The target is a MoaD/ThiS family protein from Geobacteraceae: MAVGNSNMQITVKLYGSLCIGRFNSALCEYPDHCTVLTIVKSLGIPSEYLIRLRNGSHVQFDEVVQDGDTISLLPMLDGG

The starting binder is a nanobody, numbered sequentially along its chain: QVQLVESGGGLVQAGGSLRLSCAASGLTFSDYALGWFRQAPGKEREFVAAINWDGIKAYADSVKGRFTISRDNSKNTQYLQMNSLKPEDTAVYYCAARRSSTNYFLESESYWGQGTQVTVSS

Folding the sequences together gives this model.
Amino acid sequence: MAVGNSNMQITVKLYGSLCIGRFNSALCEYPDHCTVLTIVKSLGIPSEYLIRLRNGSHVQFDEVVQDGDTISLLPMLDGG
Amino acid sequence: QVQLVESGGGLVQAGGSLRLSCAASGLTFSDYALGWFRQAPGKEREFVAAINWDGIKAYADSVKGRFTISRDNSKNTQYLQMNSLKPEDTAVYYCAARRSSTNYFLESESYWGQGTQVTVSS
Repeated sequence: MAVGNSNMQITVKLYGSLCIGRFNSALCEYPDHCTVLTIVKSLGIPSEYLIRLRNGSHVQFDEVVQDGDTISLLPMLDGG
Repeated sequence: QVQLVESGGGLVQAGGSLRLSCAASGLTFSDYALGWFRQAPGKEREFVAAINWDGIKAYADSVKGRFTISRDNSKNTQYLQMNSLKPEDTAVYYCAARRSSTNYFLESESYWGQGTQVTVSS
């Protein structure tokens, strides 16, 4: 049951204020079986009021990501 | 007193390679997320690559597959290997370090080097 040493390649896209001091789009390397929450925490992005898309579809923080995925993170505007 | 010093920049023909180094004094890189940013004349500074203290790497779309970031904590140094260089890679390259307790490479929350020029001729 050993997980190999291969990392996943995940494209992360950050929208609005989330890209300030970071990046707009980047190819990120993550261990196999990581979740959207792992990615969000690795970037220091607050989880409150955060929209999360995996390949264009809304997902929960516990969604397990797969190699080649695109994860988009957008700030949810108040009242909207 | 913290200093980050970049080296390894220069003039290179398109298709060539350069390796940038960034050495630190006054801090120990092992506790820091490290990064490279670049700024071409007339453009805003843009993200190039980052490596966290736990080894997770990120690259800008414009450089993925061509650039590799690495760190050698025993030498208090980080590196950017740049292969298949293009004229569009011409810029001043800046080394950056931020503590793991902050999650941004903002000017006020990070240490920055003075930059090293990379020029890629066609």

Every structure and every change in binding described here comes from a computational prediction, with nothing measured.

## Candidate 1: Y59D

The first candidate swaps the aromatic Y59 in the binder's CDR2 for a small, acidic aspartate. The starting design has no reliable placement on the target, so the tyrosine's partners are unknown. Predicted binding is weaker. The mutant's placement is uncertain too, leaving no contacts to explain why.

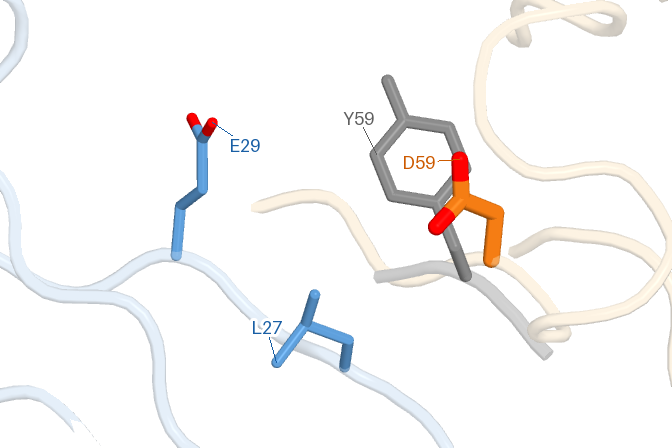
Y59D near target L27 and E29, with the old side chain in gray, the new one in orange and target residues in blue. Throughout, dashed lines are the polar contacts of just the one model drawn; the text counts only contacts that most of the models share.

## Candidate 2: N52H/L106K

Histidine replaces N52 in CDR2, and lysine puts a charge at L106 in CDR3. Neither original has a known partner. The pair is expected to reduce affinity, and the model still cannot settle on a binding mode.

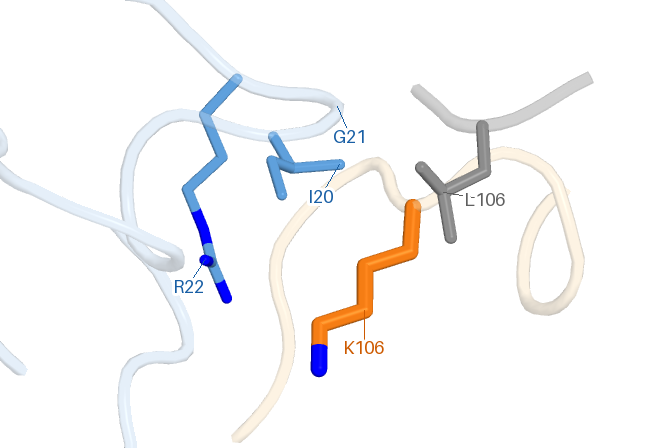
L106K beside target I20, G21 and R22.

## Candidate 3: I56S/A58V

Two CDR2 residues, both without established contacts, change together: position 56 becomes small and polar, and position 58 gains a branch. The modelled interaction gets weaker. With the complex still ill-defined, no structural reason is available.

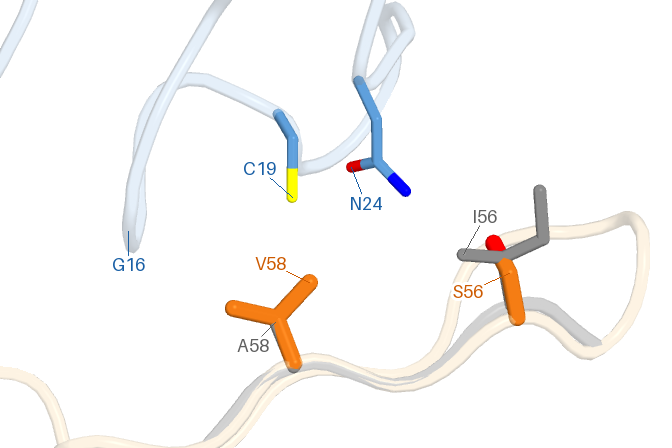
I56S/A58V with target G16, C19 and N24, the old binder overlaid on the new pose.

## Candidate 4: Y59M/F105T

This candidate removes aromatic rings from CDR2 and CDR3, neither with an identifiable partner. It is expected to reduce affinity, and again no dependable interface emerges.

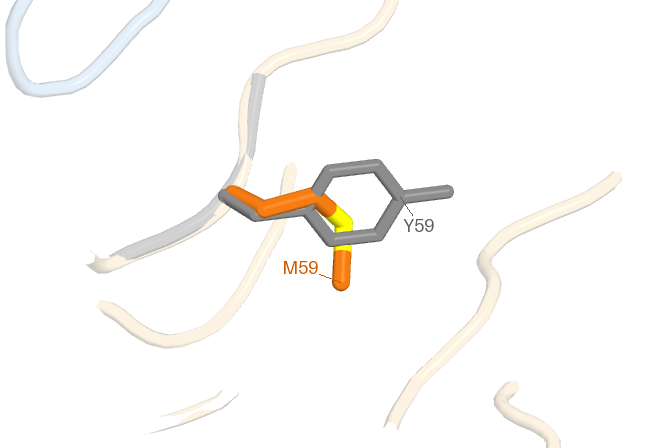
Y59M, with the old binder overlaid on the new pose and no target residue near enough to draw.

## Candidate 5: Y59F/L106R

Y59 loses only its hydroxyl, while L106 becomes a long, positively charged arginine. What the originals touch remains unknown. Predicted binding is weaker than for the starting design, and the pose is too uncertain to say why.

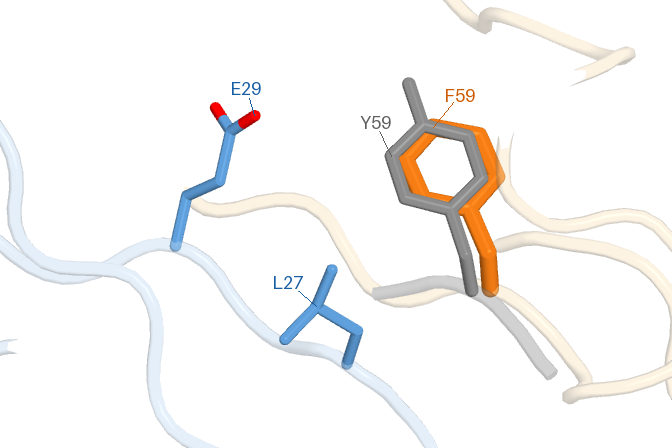
Y59F near target L27 and E29.

## Candidate 6: R98T/Y104Q

Both mutations fall in CDR3, replacing large residues of unknown contacts with smaller, neutral, polar ones. The modelled interaction gets much stronger, and this candidate becomes the running best.

There is now a well-defined interface. Binder Q104 lies against the target loop of I20, G21 and R22, and hydrogen bonds to the backbone of I20. Glutamine's slender chain and terminal amide plausibly suit a loop with exposed backbone. T98 makes no consistent target contact, but losing the arginine could reshape CDR3, so neither mutation can claim the gain alone.

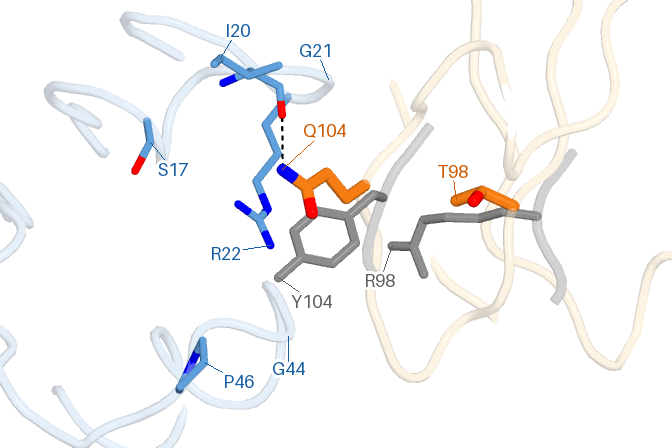
R98T/Y104Q with target S17, I20, G21, R22, G44 and P46.

## Candidate 7: I56W

In the running best, CDR2's I56 rests against target Y30. Replacing it with tryptophan is expected to reduce affinity.

W56 reaches target C28, Y30 and L43 and hydrogen bonds to Y30, while binder T102 picks up target G44. However, binder N52 loses its hydrogen bond to the S42 backbone, and the backbone of binder N103 loses its bond to R22. The large ring may shift the nanobody enough to cost more than it adds.

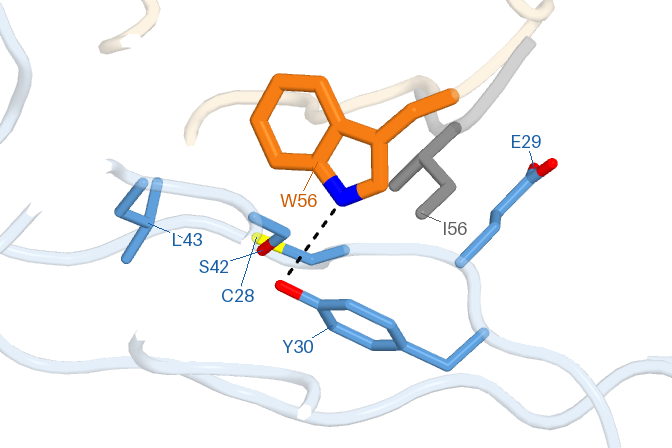
I56W among target C28, E29, Y30, S42 and L43.

## Candidate 8: I56V/T102I

Valine shortens the side chain touching target Y30. In CDR3, isoleucine replaces T102, whose backbone hydrogen bonds to target R22. Predicted binding is much weaker, and the nanobody no longer has a reliable placement. Poorer packing at Y30 or a disturbed CDR3 could be responsible.

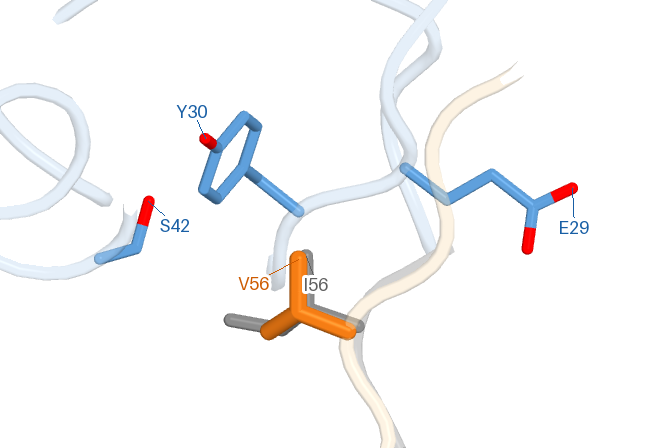
I56V near target E29, Y30 and S42.

## Candidate 9: A58I/T102Y

Both side chains grow: A58, which touches target C28, and T102, with its backbone bond to R22. The modelled interaction gets much weaker.

I58 adds contact with target F23, and binder Q104 gains a hydrogen bond to R22. But Y102 sits against target L43 and G44, and R22 loses its bonds to the binder backbone at 102 and 103, along with its contact with framework F47. The N52 bond to target S42 also goes. The extra bulk seems to rearrange the interface, though either mutation could be the cause.

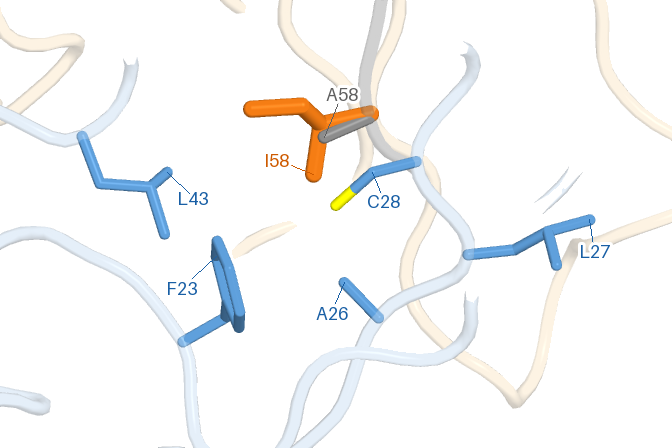
A58I among target F23, A26, L27, C28 and L43.

## Candidate 10: N103T

CDR3's N103 bonds to target R22 through its backbone, bonds to the S42 backbone and touches L43. With threonine there, predicted binding is weaker.

T103 still touches L43 and hydrogen bonds to its backbone, but the R22 and S42 bonds disappear, as does binder Q104's contact with target G21. A side chain that branches so near the backbone may hold this loop in a less suitable shape.

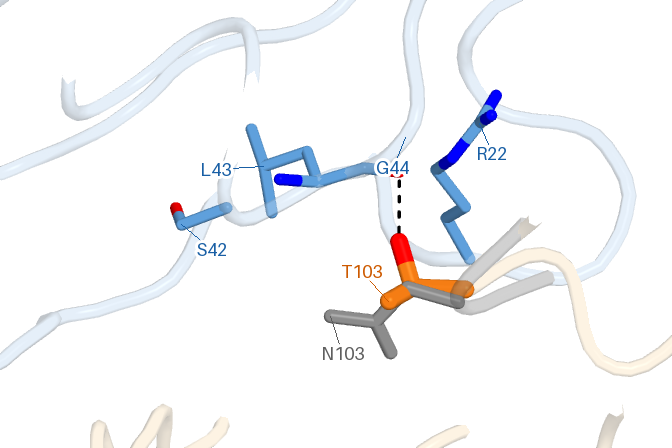
N103T beside target R22, S42, L43 and G44.

## Candidate 11: Y59F/F105K

Y59 and F105 both make backbone-to-backbone hydrogen bonds, with target L27 and G21 respectively. Dropping the tyrosine's hydroxyl and turning the phenylalanine into lysine is expected to reduce affinity sharply. The binding mode becomes uncertain. Both new residues could in principle make the same bonds, so a side chain may be needed to position the backbone.

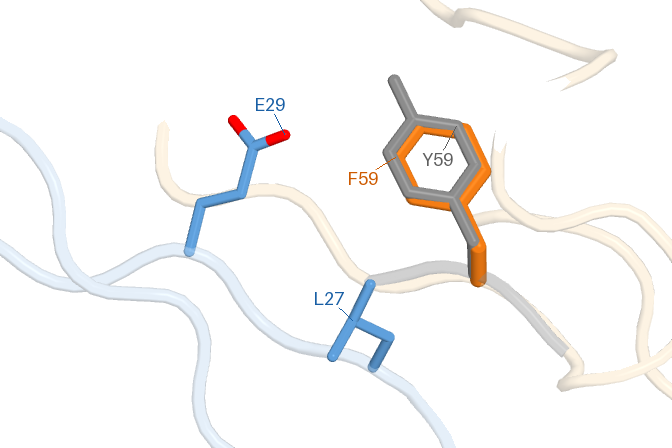
Y59F near target L27 and E29, the variant overlaid on the earlier design's pose.

## Candidate 12: F105M

Here F105, the backbone partner of target G21, changes alone to a flexible but still hydrophobic methionine. The modelled interaction gets much weaker, and no trustworthy pose remains. Hydrophobicity alone is apparently insufficient. The ring may brace CDR3, although the target contacts do not show this.

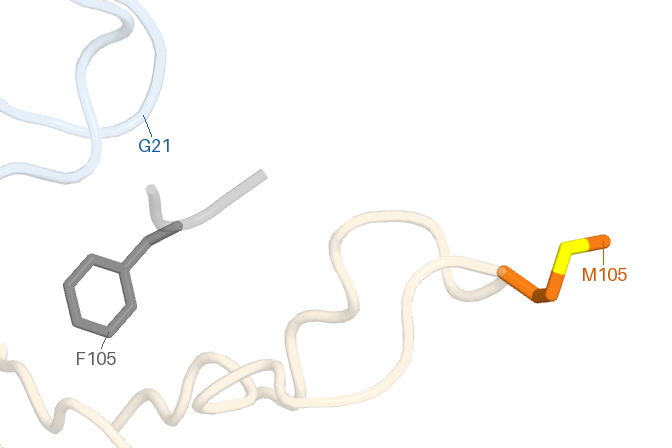
F105M near target G21, the variant overlaid on the earlier design's pose.

## Candidate 13: Y59L/N103H

Leucine replaces Y59, the backbone partner of target L27, and histidine replaces N103, which engages R22, S42 and L43. Predicted binding is much weaker.

L59 preserves the backbone bond, while H103 touches L43 but bonds to neither R22 nor S42. Those losses are the visible explanation, though removing the tyrosine may also matter.

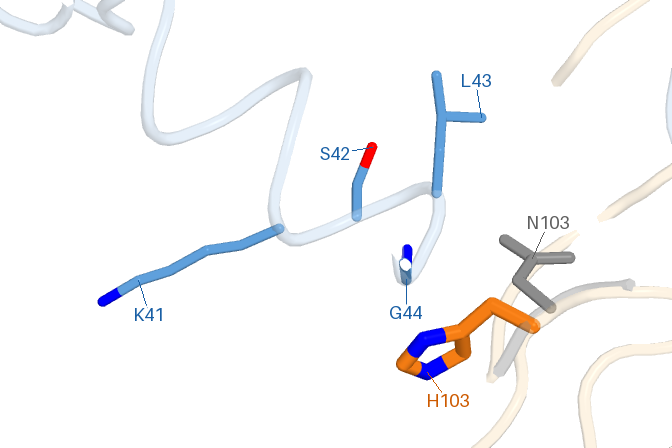
N103H beside target K41, S42, L43 and G44.

## Candidate 14: A58F/F105L

This candidate adds a ring at A58, next to target C28, and removes one at F105, which bonds to G21. It is expected to reduce affinity greatly, and the model cannot place the binder with confidence. Since F105M alone does similar damage, this says little about phenylalanine at 58.

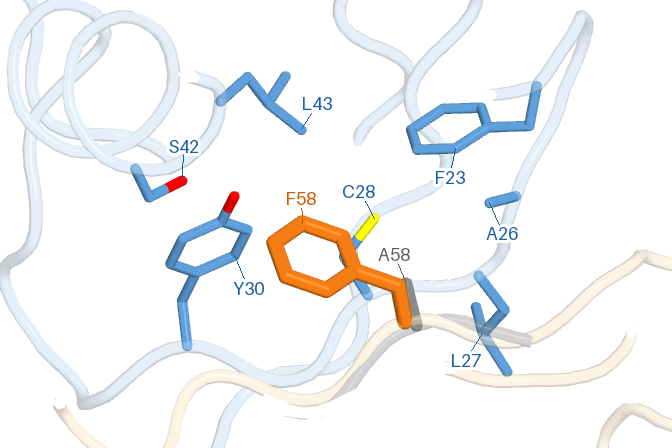
A58F among target F23, A26, L27, C28, Y30, S42 and L43.

## Candidate 15: A58M

A58, whose methyl group reaches only target C28, now becomes methionine with no accompanying mutation. Predicted binding is stronger, making this the running best.

M58 touches target F23, C28 and L43. Its long, unbranched chain can probably bend to fill a hydrophobic patch that alanine leaves largely uncovered. That appears to outweigh the loss of contact between binder F47 and target R22.

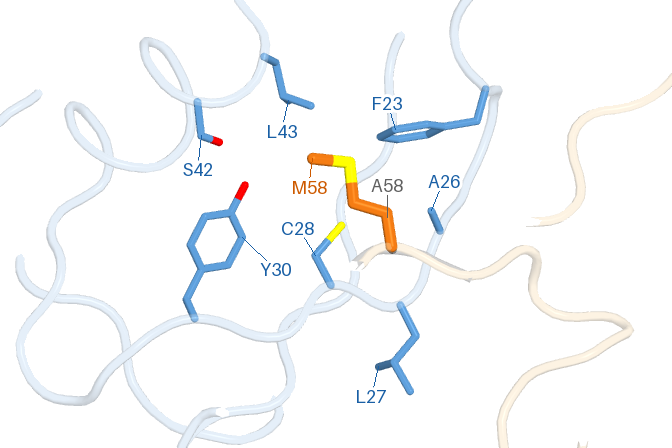
A58M among target F23, A26, L27, C28, Y30, S42 and L43.

## Candidate 16: M58W/N103T

Tryptophan replaces M58 on the F23, C28 and L43 patch. Threonine replaces N103, which in the running best bonds to the target's S42 backbone and touches L43. The modelled interaction gets much weaker.

W58 keeps methionine's partners, adds A26 and S42, and hydrogen bonds to Y30, while binder F47 regains R22. T103 retains the S42 bond but loses L43. The rigid ring may be too large despite its wider reach, but N103T is unfavorable by itself in candidate 10 and may share the blame.

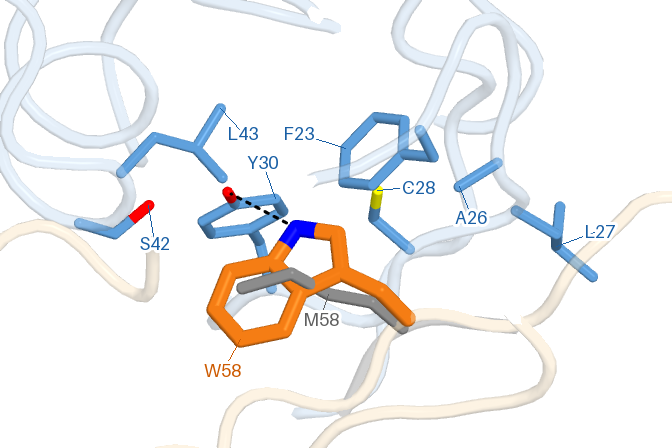
M58W among target F23, A26, L27, C28, Y30, S42 and L43.

## Candidate 17: N52D

CDR2's N52 only grazes target S42 in the running best. Swapping its amide for a similarly shaped carboxylate is expected to reduce affinity.

D52 has no consistent partner, and binder N103 loses target L43. New contacts form elsewhere, pairing binder F47, D61 and T102 with target R22, S25 and G44 respectively. Aspartate cannot donate a side-chain hydrogen bond as asparagine can, which may make it a poor neighbor for the S42 backbone carbonyl.

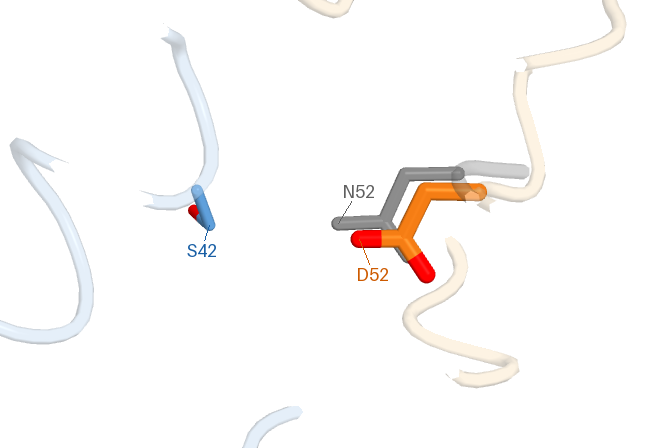
N52D near target S42.

## Candidate 18: W53R/N103F

Arginine replaces CDR2's W53, which has no steady partner on the target. Phenylalanine replaces N103, with its S42 backbone bond and L43 contact. The pair is expected to enhance affinity and becomes the running best.

F103 gives up the S42 bond, but lies against both R22 and L43, and its backbone hydrogen bonds to R22. An aromatic face suits both leucine and the long arginine side chain. R53 makes no consistent contact, so F103 is the likelier source of the gain, although the two are not tested separately.

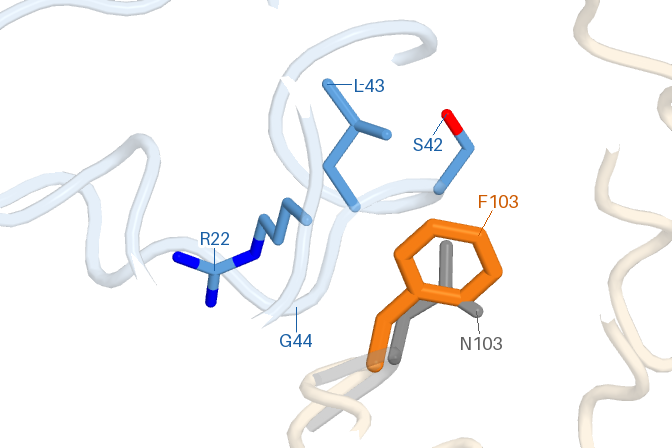
N103F beside target R22, S42, L43 and G44.

## Candidate 19: Y59N/T102N

Asparagine replaces both Y59 and T102, whose backbones bond to target L27 and R22 respectively. Predicted binding is much weaker.

N59 keeps its bond, and binder D61 and Q104 gain contact with target S25 and G21. But N102 meets L43 and G44 instead of R22, binder F103 loses both its bond and its packing with R22, and binder N52 loses the S42 backbone bond seen in the running best. As in candidate 9, CDR3 seems to slip away from R22, though neither candidate isolates position 102.

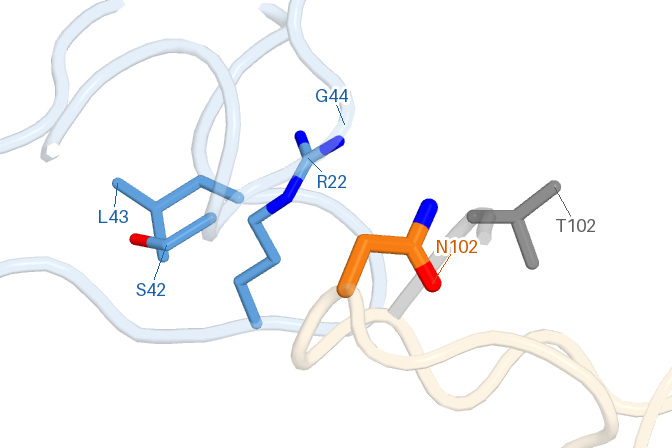
T102N with target R22, S42, L43 and G44, the old binder overlaid on the new pose.

## What the target wants

The best design overall is candidate 18, which carries W53R/A58M/R98T/N103F/Y104Q: QVQLVESGGGLVQAGGSLRLSCAASGLTFSDYALGWFRQAPGKEREFVAAINRDGIKMYADSVKGRFTISRDNSKNTQYLQMNSLKPEDTAVYYCAATRSSTFQFLESESYWGQGTQVTVSS

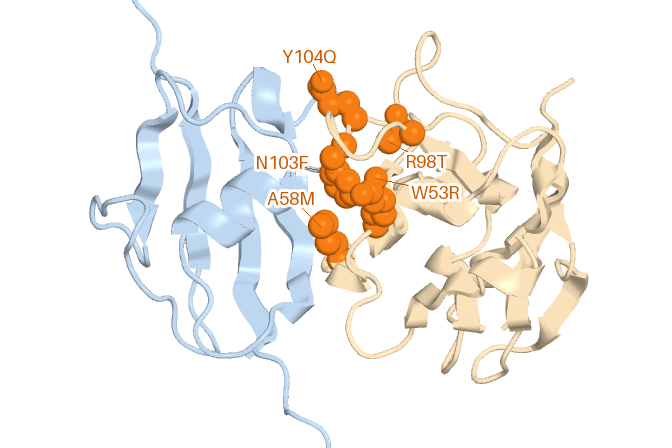
The final complex, with the target in pale blue, the binder in pale orange and the mutated side chains as orange spheres.

Its predicted binding is much stronger than the starting design's, with a confidently modelled interface. In CDR2, the backbones of K57 and Y59 pair with the target strand at E29 and L27. Around them, the predictions favor isoleucine at 56 against Y30, flexible methionine at 58 against F23, C28 and L43, and neutral asparagine at 52 for the S42 backbone. Framework F47, D61 and K64 add contacts with target F23, S25 and L27.

CDR3 holds the target loop from I20 to R22. Here the predictions favor threonine at 102 and phenylalanine at 103, both with backbones bonded to R22, and glutamine at 104 for the I20 backbone. They also favor keeping phenylalanine at 105, whose backbone pairs with G21, while L106 supplies hydrophobic contact with I20.

The predictions argue against tryptophan at 56, aspartate at 52, threonine at 103 and losing the ring at 105. Replacing Y59 or T102 never helps, though most of that evidence comes from paired mutations. Above all, they favor filling the hydrophobic patch while preserving the backbone hydrogen bonds around it, since extra contacts that come at the cost of those bonds to R22 accompany weaker predicted binding.